# Antibody design against a HypC-family chaperone

The target is a gammaproteobacterial HypC/HybG/HupF chaperone, from a family that helps assemble hydrogenases. The site combines strands bearing several nonpolar side chains with neighbouring loops that offer backbone groups for hydrogen bonding.

Target sequence: MCFATPEQVVALGPGFAMIERGGERLPILLHLLDEPVGLGDWLAVQAQRYAVAKLSDGEAQELLDLYQQIDRHLLYQDGVVE

Starting antibody Fv: VH: DVQLQESGPSLVKPSQTLSLTCSVTGDSIANGGWSWIRKFPGNRLEYMGYVYDDEIKYYNPSLKSRISITRDTSKNQYYLDLNSVTTEDTATYYCANMMLTYWGQGTLVTVSA VL: DIVLTQSPATLSVTPGNSVSLSCRASQSITNALHWYQQKSHESPRLLIKAASIRESGIPSRFSGSGSGTDFTLSINSVETEDFGMYFCQQSTNYTSTFGGGTKLEIK

The predicted pose of the binder on its target:
């Protein structure tokens, strides 16, 4: 099972894209993709290292919403109540 | 202020291994990615590959059976090894950071019998 | 492999005039195209990243445009320090490649 997170390209280098996470820029390897990547594109990122797919803006938003719902559910399952 | 400096032999014989060192000052190589690029006679540039950490490396497929890029964080250096060279490997070799914003001055390596 | 074809190979210009340099990709590279300048006996210097974003410290007379397969570097009012080689470079999910270069020389 592969968990992929949506990440947005903030900079480009040879064969990699930079994404921003927690105020840090991380290189994401692009060699598994069969299409070009541009600034501002959304990527499905696996293991915080590899892009496995390009995402449309809509696909990226759906994944972001899903992960937010999962995070909220896990918080309430652990007994944290606000 | 990041600075990169290539060093190594200027002449290598065919079939030998070309070995170059890039010395980096002004930043630690432990937290970044580092590249090698070469420029052939006639102004053709070729991206050779990079090393990011001990597990992430990229090599140009045209070179992948011959190339190795490694690093030594204790010396703040990274290295190029290119095996089984021919005269077609004569070029100016540059080290650069992963984003290609800081470049070394370049070193000419001639492969000749 | 993605081939970048730069034209013209040589461009002669009188200082003060403006020029445009072309880079064409063999397939779409979106905006993942970067421009470098290399003067005699110097290392390449990044000018424009992601087709149109000027690198910090680059004079405003340099600008880039294009997307997909056709890209242009424009130099308004060429200055004497601008003469040298210009290369485009693509940074897609394929092996990064460079164009063959355009030599900008004094007319």
């Amino acid at each position: 099972m592969c968990f992929a997170t949506p990440e947005q390209v903030v900079a480009l280098g040879p064969g990699f894209a930079m994404i921003e996470r927690g105020g840090e820029r991380l290189p994401i390897l692009l060699h598994l993709l069969d299409e070009p990547v541009g600034l501002g594109d959304w990527l499905a990122v696996q293991a915080q290292r590899y892009a496995v797919a390009k995402l449309s803006d809509g696909e990226a938003q759906e994944l972001l919403d899903l992960y937010q719902q999962i995070d909220r559910h896990l918080l309430y399952q652990d007994g944290v109540v606000e | 202020d990041v600075q990169l400096q290539e060093s190594g032999p200027s002449l290598v014989k065919p079939s030998q291994t070309l070995s170059l060192t890039c010395s980096v000052t002004g930043d630690s190589i432990a937290n970044g990615g580092w590249s090698w690029i070469r420029k052939f006679p006639g102004n053709r540039l070729e991206y050779m590959g990079y090393v990011y950490d001990d597990e992430i490396k990229y090599y140009n497929p045209s070179l992948k059976s011959r190339i190795s890029i490694t690093r030594d964080t204790s010396k703040n250096q990274y290295y190029l090894d290119l095996n089984s060279v021919t005269t077609e490997d004569t070029a100016t070799y540059y080290c650069a950071n992963m984003m290609l914003t800081y470049w070394g001055q370049g070193t000419l390596v001639t492969v000749s019998a | 492999d993605i081939v970048l074809t730069q034209s013209p190979a040589t461009l002669s210009v009188t200082p003060g005039n403006s020029v445009s340099l072309s880079c064409r990709a063999s397939q779409s590279i979106t905006n993942a195209l970067h421009w470098y300048q290399q003067k005699s006996h110097e290392s390449p210097r990044l000018l424009i990243k992601a087709a149109s974003i000027r690198e910090s410290g680059i004079p405003s007379r340099f600008s880039g445009s294009g997307s997909g397969t056709d890209f242009t570097l424009s130099i308004n009012s060429v200055e004497t320090e601008d003469f040298g080689m210009y290369f485009c470079q693509q940074s897609t999910n394929y092996t990064s490649t460079f164009g063959g270069g355009t030599k900008l020389e004094i007319k």

Antibody residues are marked HC (heavy chain) or LC (light chain) and numbered sequentially along each chain; unmarked residues belong to the target. Every structure and binding effect described here is computed, not measured.

1. What follows from LC N31->M in CDR-L1 and LC S91->W in CDR-L3? Predicted binding is weaker than for the starting design, which remains the running best until a candidate outranks it. LC N31 hydrogen-bonds to the L39 backbone, and LC S91 rests against G13. The candidate has no reliable pose, but methionine cannot replace that bond and tryptophan may be too bulky.

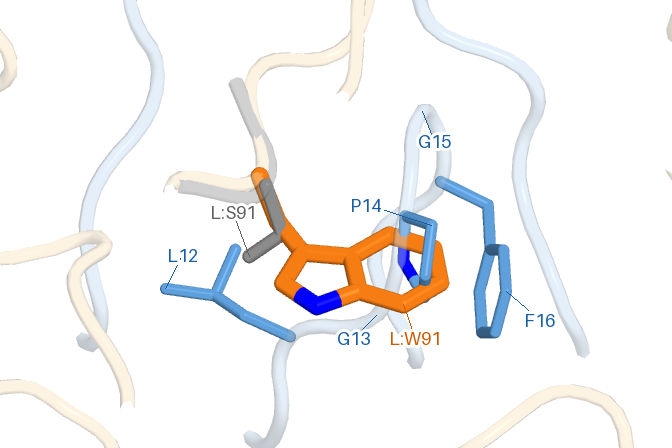
LC S91->W is overlaid on the earlier pose beside target L12 to F16, with the old side chain gray, the new orange and the target blue. Each close-up shows one of several predicted models, with close polar atoms joined by dashes; only those that persist from model to model count as bonds in the text.

2. How does HC Y52->I in CDR-H2 fare with LC Q89->R in CDR-L3? It ranks far lower. HC Y52 lies against P27, while LC Q89 only grazes P14. The new contacts are uncertain; losing a ring against proline or burying a charge could each be costly.

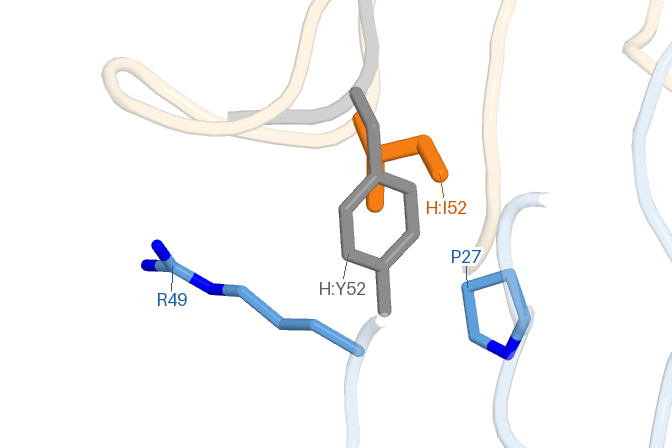
HC Y52->I appears with target P27 and R49.

3. What about LC S28->T and LC I29->V in CDR-L1? They are predicted to be harmless, but bring no gain and are not kept. LC T28 brushes P36 as the serine does, LC V29 loses a similarly faint contact, and LC S91 picks up P14. The interface rim seems to tolerate these conservative changes.

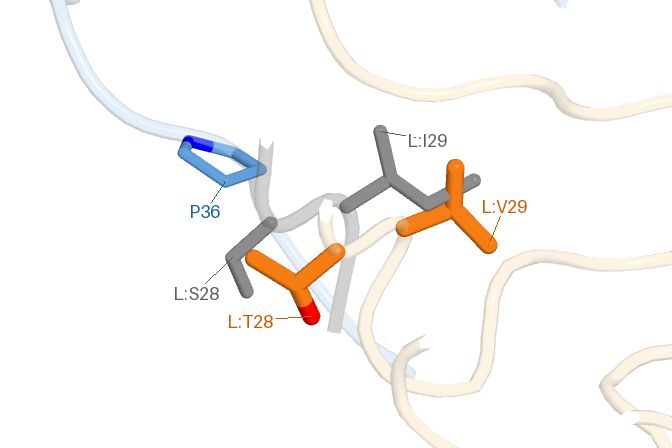
LC S28->T and LC I29->V are shown near target P36.

4. What do HC Y52->K and HC D53->Y do in CDR-H2? The predicted effect is negative. They remove the ring on P27 and the salt bridge to R49. No dependable pose emerges, though trading an acid for a nearby base plausibly suits this arginine poorly.

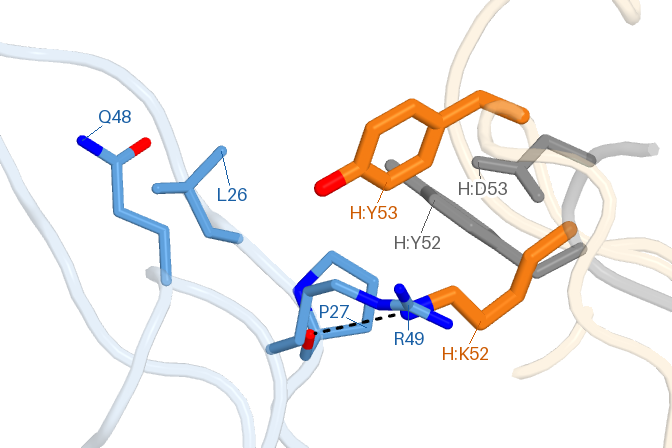
HC Y52->K and HC D53->Y appear with target L26, P27, Q48 and R49.

5. How do HC I56->T in CDR-H2 and HC L100->Y in CDR-H3 perform? They underperform badly in silico. HC I56 packs against L29 and R49, whereas HC L100 hardly reaches P14. Threonine offers less nonpolar surface and tyrosine needs more room, but the complex is too uncertain to confirm either cause.

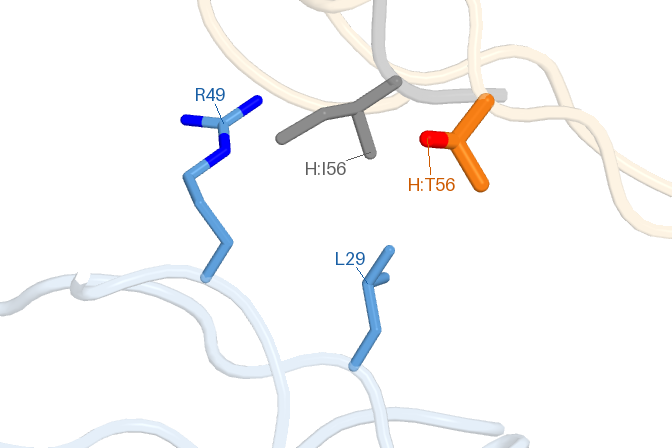
HC I56->T is drawn with target L29 and R49.

6. Where does HC I56->V with LC S91->R rank? It ranks far lower than the running best. Valine shortens the side chain that meets L29 and R49, and arginine puts a long, charged one in place of the serine beside G13. Without a trustworthy pose, their effects cannot be separated.

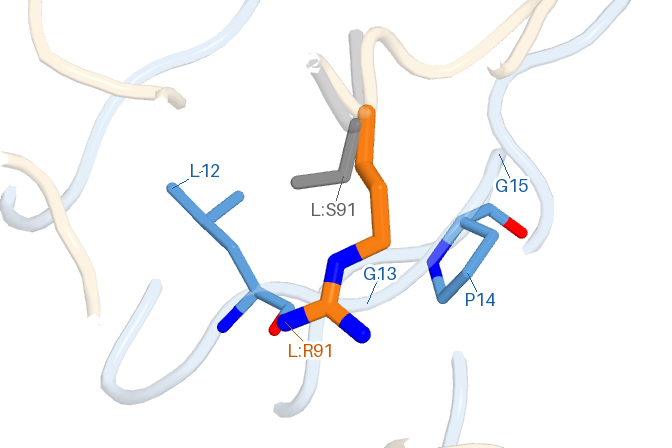
LC S91->R is overlaid on the earlier pose near target L12 to G15.

7. What comes of HC M99->R in CDR-H3 and LC N93->P in CDR-L3? Predicted binding is much weaker. HC M99 covers A11, L12, F16 and M18, while LC N93 hydrogen-bonds to the L33 and E35 backbone. The new arrangement is unresolved, but charge probably suits that nonpolar patch poorly, and proline cannot donate hydrogen bonds.

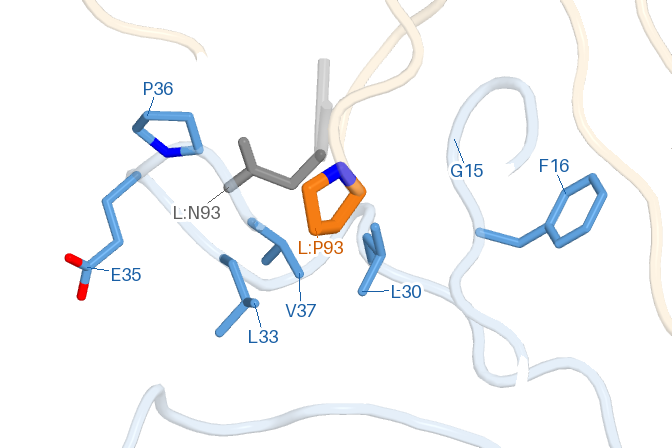
LC N93->P is overlaid on the earlier pose near target L30, L33 and E35.

8. What happens with HC M99->T and, in CDR-L3, LC S96->V? The ranking is about level, and neither is kept. Threonine retains only M18 from the patch, and valine stays on P14. The pose shifts: HC Y52 gains L29 and HC Y58 replaces HC Y47 on P14, so gains may offset losses.

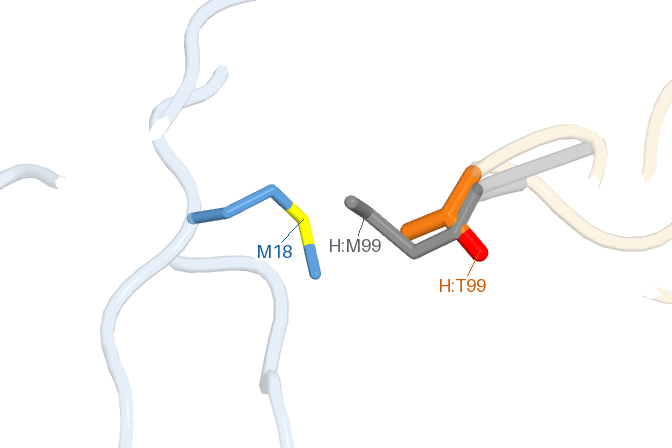
HC M99->T appears beside target M18, with the old binder overlaid on the new pose.

9. How does HC Y50->R in CDR-H2 combine with LC S91->F? The pair is predicted to be harmful. HC Y50 lies against F16 and L29, nonpolar partners that probably prefer a ring to a charge. Phenylalanine might also crowd G13, although the candidate cannot be placed reliably.

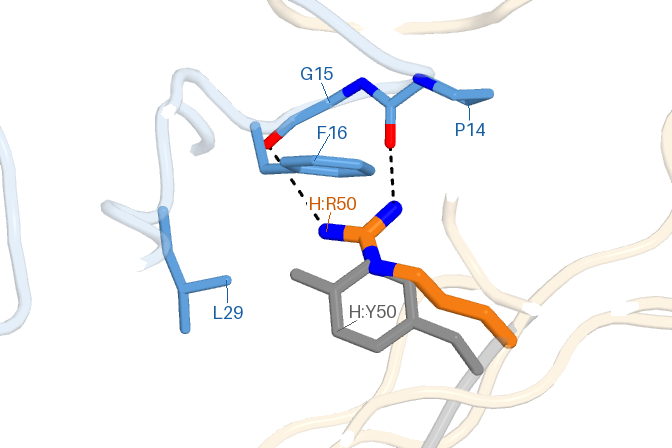
HC Y50->R is shown with target P14, G15, F16 and L29.

10. What is the effect of HC M98->Q in CDR-H3 with LC N93->V? The candidate underperforms in silico. HC M98 contacts F16 and P27, where glutamine may be too polar. Valine's side chain cannot reproduce asparagine's bonds to the L33 and E35 backbone. Both are inferences, since the new pose is uncertain.

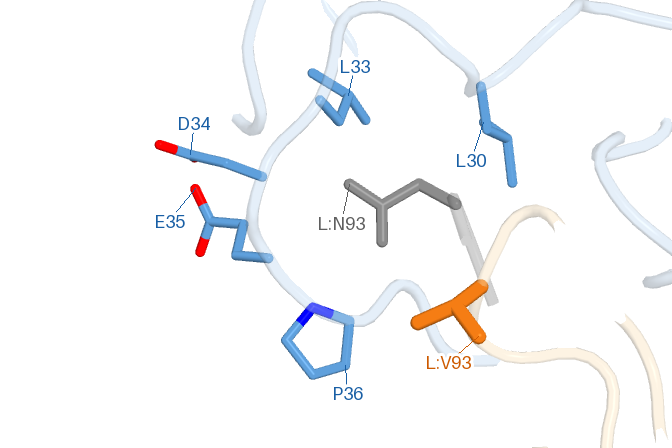
LC N93->V appears with target L30 and L33 to P36.

11. And HC M98->R with LC N93->K? The predicted effect is strongly negative. Positive charges replace both the methionine on F16 and P27 and the asparagine at the L33 loop. No credible pose results; one possibility is that arginine is poorly accommodated on the nonpolar surface.

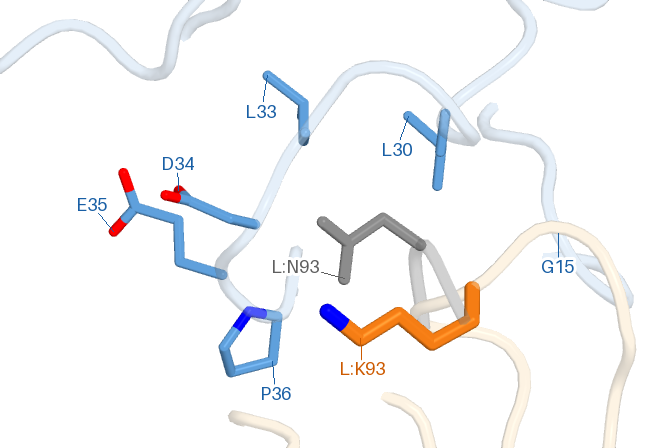
LC N93->K is overlaid on the earlier pose near target L30, L33, D34 and E35.

12. How do HC Y52->K and LC S91->G fare? They rank far lower. The ring against P27 and the small side chain against G13 both disappear, and no clear pose remains. Every candidate replacing HC Y52 has lost ground, suggesting that the ring matters, though it is never changed alone.

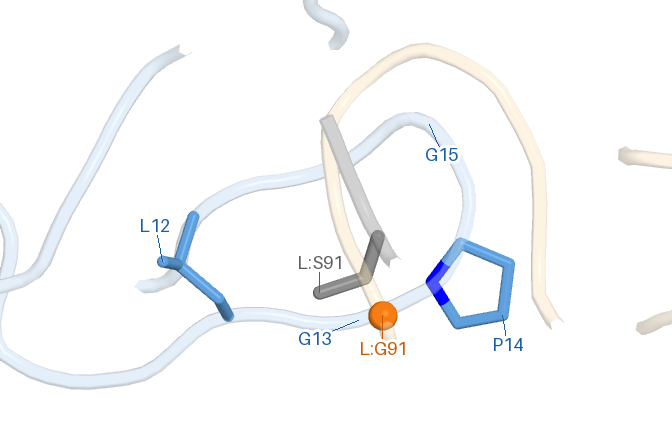
LC S91->G is drawn with target L12 to G15.

13. What results from HC G32->D in CDR-H1 with LC N93->K? Predicted binding is stronger, and this becomes the running best. LC K93 keeps the packing on L30 and L33 and the L33 backbone bond, loses the E35 bond and adds contact with D34. Lysine may suit this acidic loop, which casts suspicion on HC M98->R in candidate 11. Neither HC G32 nor HC D32 steadily touches the target, so contacts cannot explain any contribution there.

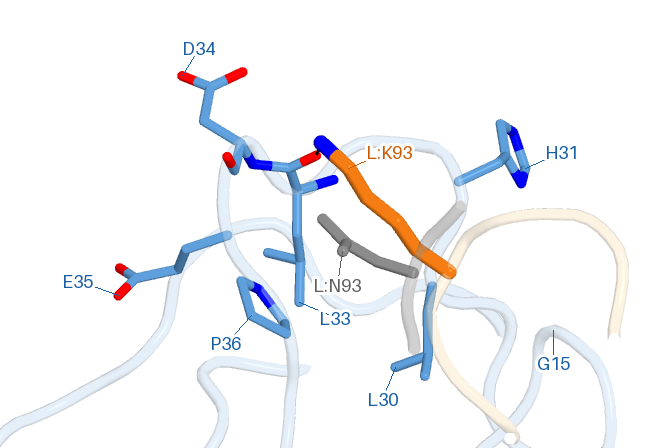
LC N93->K appears with target L30, H31 and L33 to P36.

14. What do LC A32->Q in CDR-L1 and LC S96->D do? They are predicted to be very harmful and are dropped. LC A32 just reaches L12 and V37, and LC S96 rests on P14. The new geometry is unreliable, but glutamine may not fit, and aspartate may pay to shed water beside proline, where valine was tolerated.

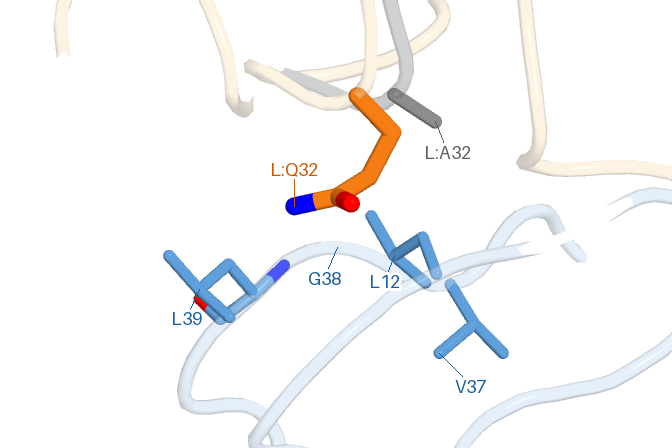
LC A32->Q is overlaid on the earlier pose near target L12, V37, G38 and L39.

15. How does LC S91->R fare with LC T95->S, also in CDR-L3? It outperforms the running best by a wide margin in silico and replaces it. Where serine packed on G13, LC R91 hydrogen-bonds to the L12 backbone, and LC S95 now grazes P14. The pose shifts: HC Y50 bonds to the P14 backbone and HC E55 meets L29, while HC Y47 leaves P14, HC M98 leaves P27 and HC M99 leaves L12. The same arginine appears in candidate 6, so its value may depend on the accompanying changes.

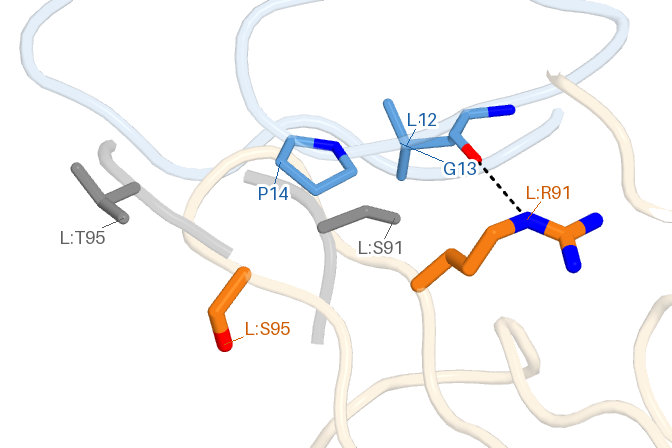
LC S91->R and LC T95->S are shown with target L12, G13 and P14.

16. What about HC Y58->W in CDR-H2 and HC M99->I? The predicted effect is positive, and both join the running best. Tryptophan keeps the P14 contact with a broader ring, while isoleucine retains A11 and F16 and adds M18, which HC M98 now also reaches. Fuller nonpolar packing may outweigh a new like-charge approach between framework LC K49 and target R25.

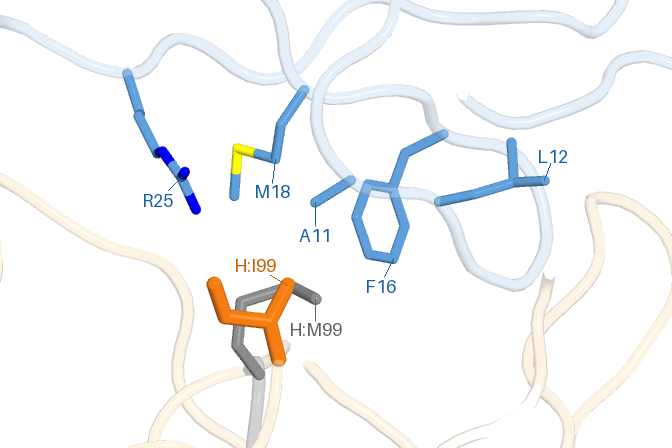
HC M99->I appears with target A11, L12, F16, M18 and R25.

17. What follows from LC T92->N and LC K93->L in CDR-L3? The candidate ranks lower and is not kept. LC N92, like the threonine, only skims L12 to P14. Leucine keeps the main-chain bond to G15 and packs against L12, P36 and V37, but loses lysine's bonds to the L33 and E35 backbone. The pose also shifts, moving HC Y52 off P27. The new contacts apparently do not repay these losses.

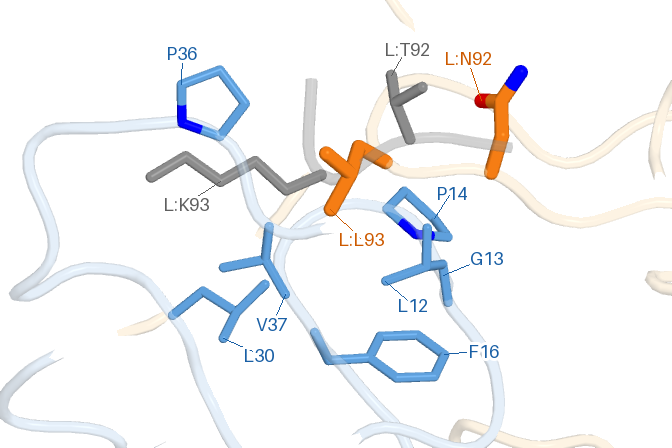
LC T92->N and LC K93->L are drawn with target L12 to P14, L30, P36 and V37.

The overall best is candidate 16, which ranks far higher than the start and has a confidently predicted interface. It carries HC G32->D, HC Y58->W, HC M99->I, LC S91->R, LC N93->K and LC T95->S.

Final sequence: VH: DVQLQESGPSLVKPSQTLSLTCSVTGDSIANDGWSWIRKFPGNRLEYMGYVYDDEIKWYNPSLKSRISITRDTSKNQYYLDLNSVTTEDTATYYCANMILTYWGQGTLVTVSA VL: DIVLTQSPATLSVTPGNSVSLSCRASQSITNALHWYQQKSHESPRLLIKAASIRESGIPSRFSGSGSGTDFTLSINSVETEDFGMYFCQQRTKYSSTFGGGTKLEIK

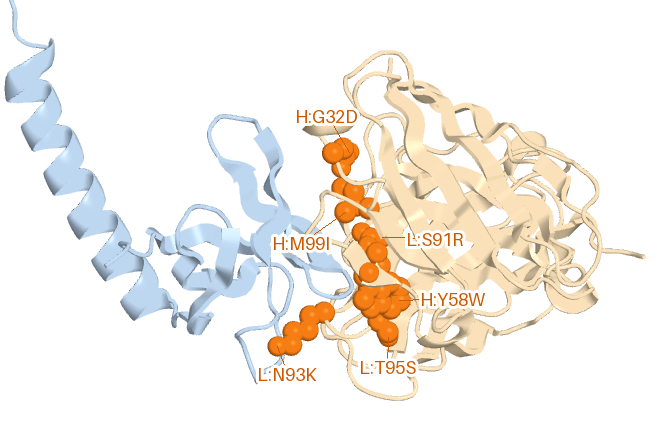
The final complex shows the target in pale blue, the binder in pale orange and the changed side chains as orange spheres.

For this target, the predictions favor nonpolar side chains at HC 98 and HC 99 over the A11, F16 and M18 patch, and aromatic rings at HC 50, HC 52 and HC 58 against P14, F16 and P27. They also favor keeping HC I56 on L29 and the acids HC D53 and HC E55 near R49. At LC 91 and LC 93, they favor long, basic hydrogen-bond donors that reach the backbone of L12, L33 and E35.

They disfavor positive charge at the heavy chain's nonpolar contacts, aromatics at LC 91, nonpolar residues at LC 93 and an acid at LC 96. Because the changes come in pairs, each single-position preference remains an inference.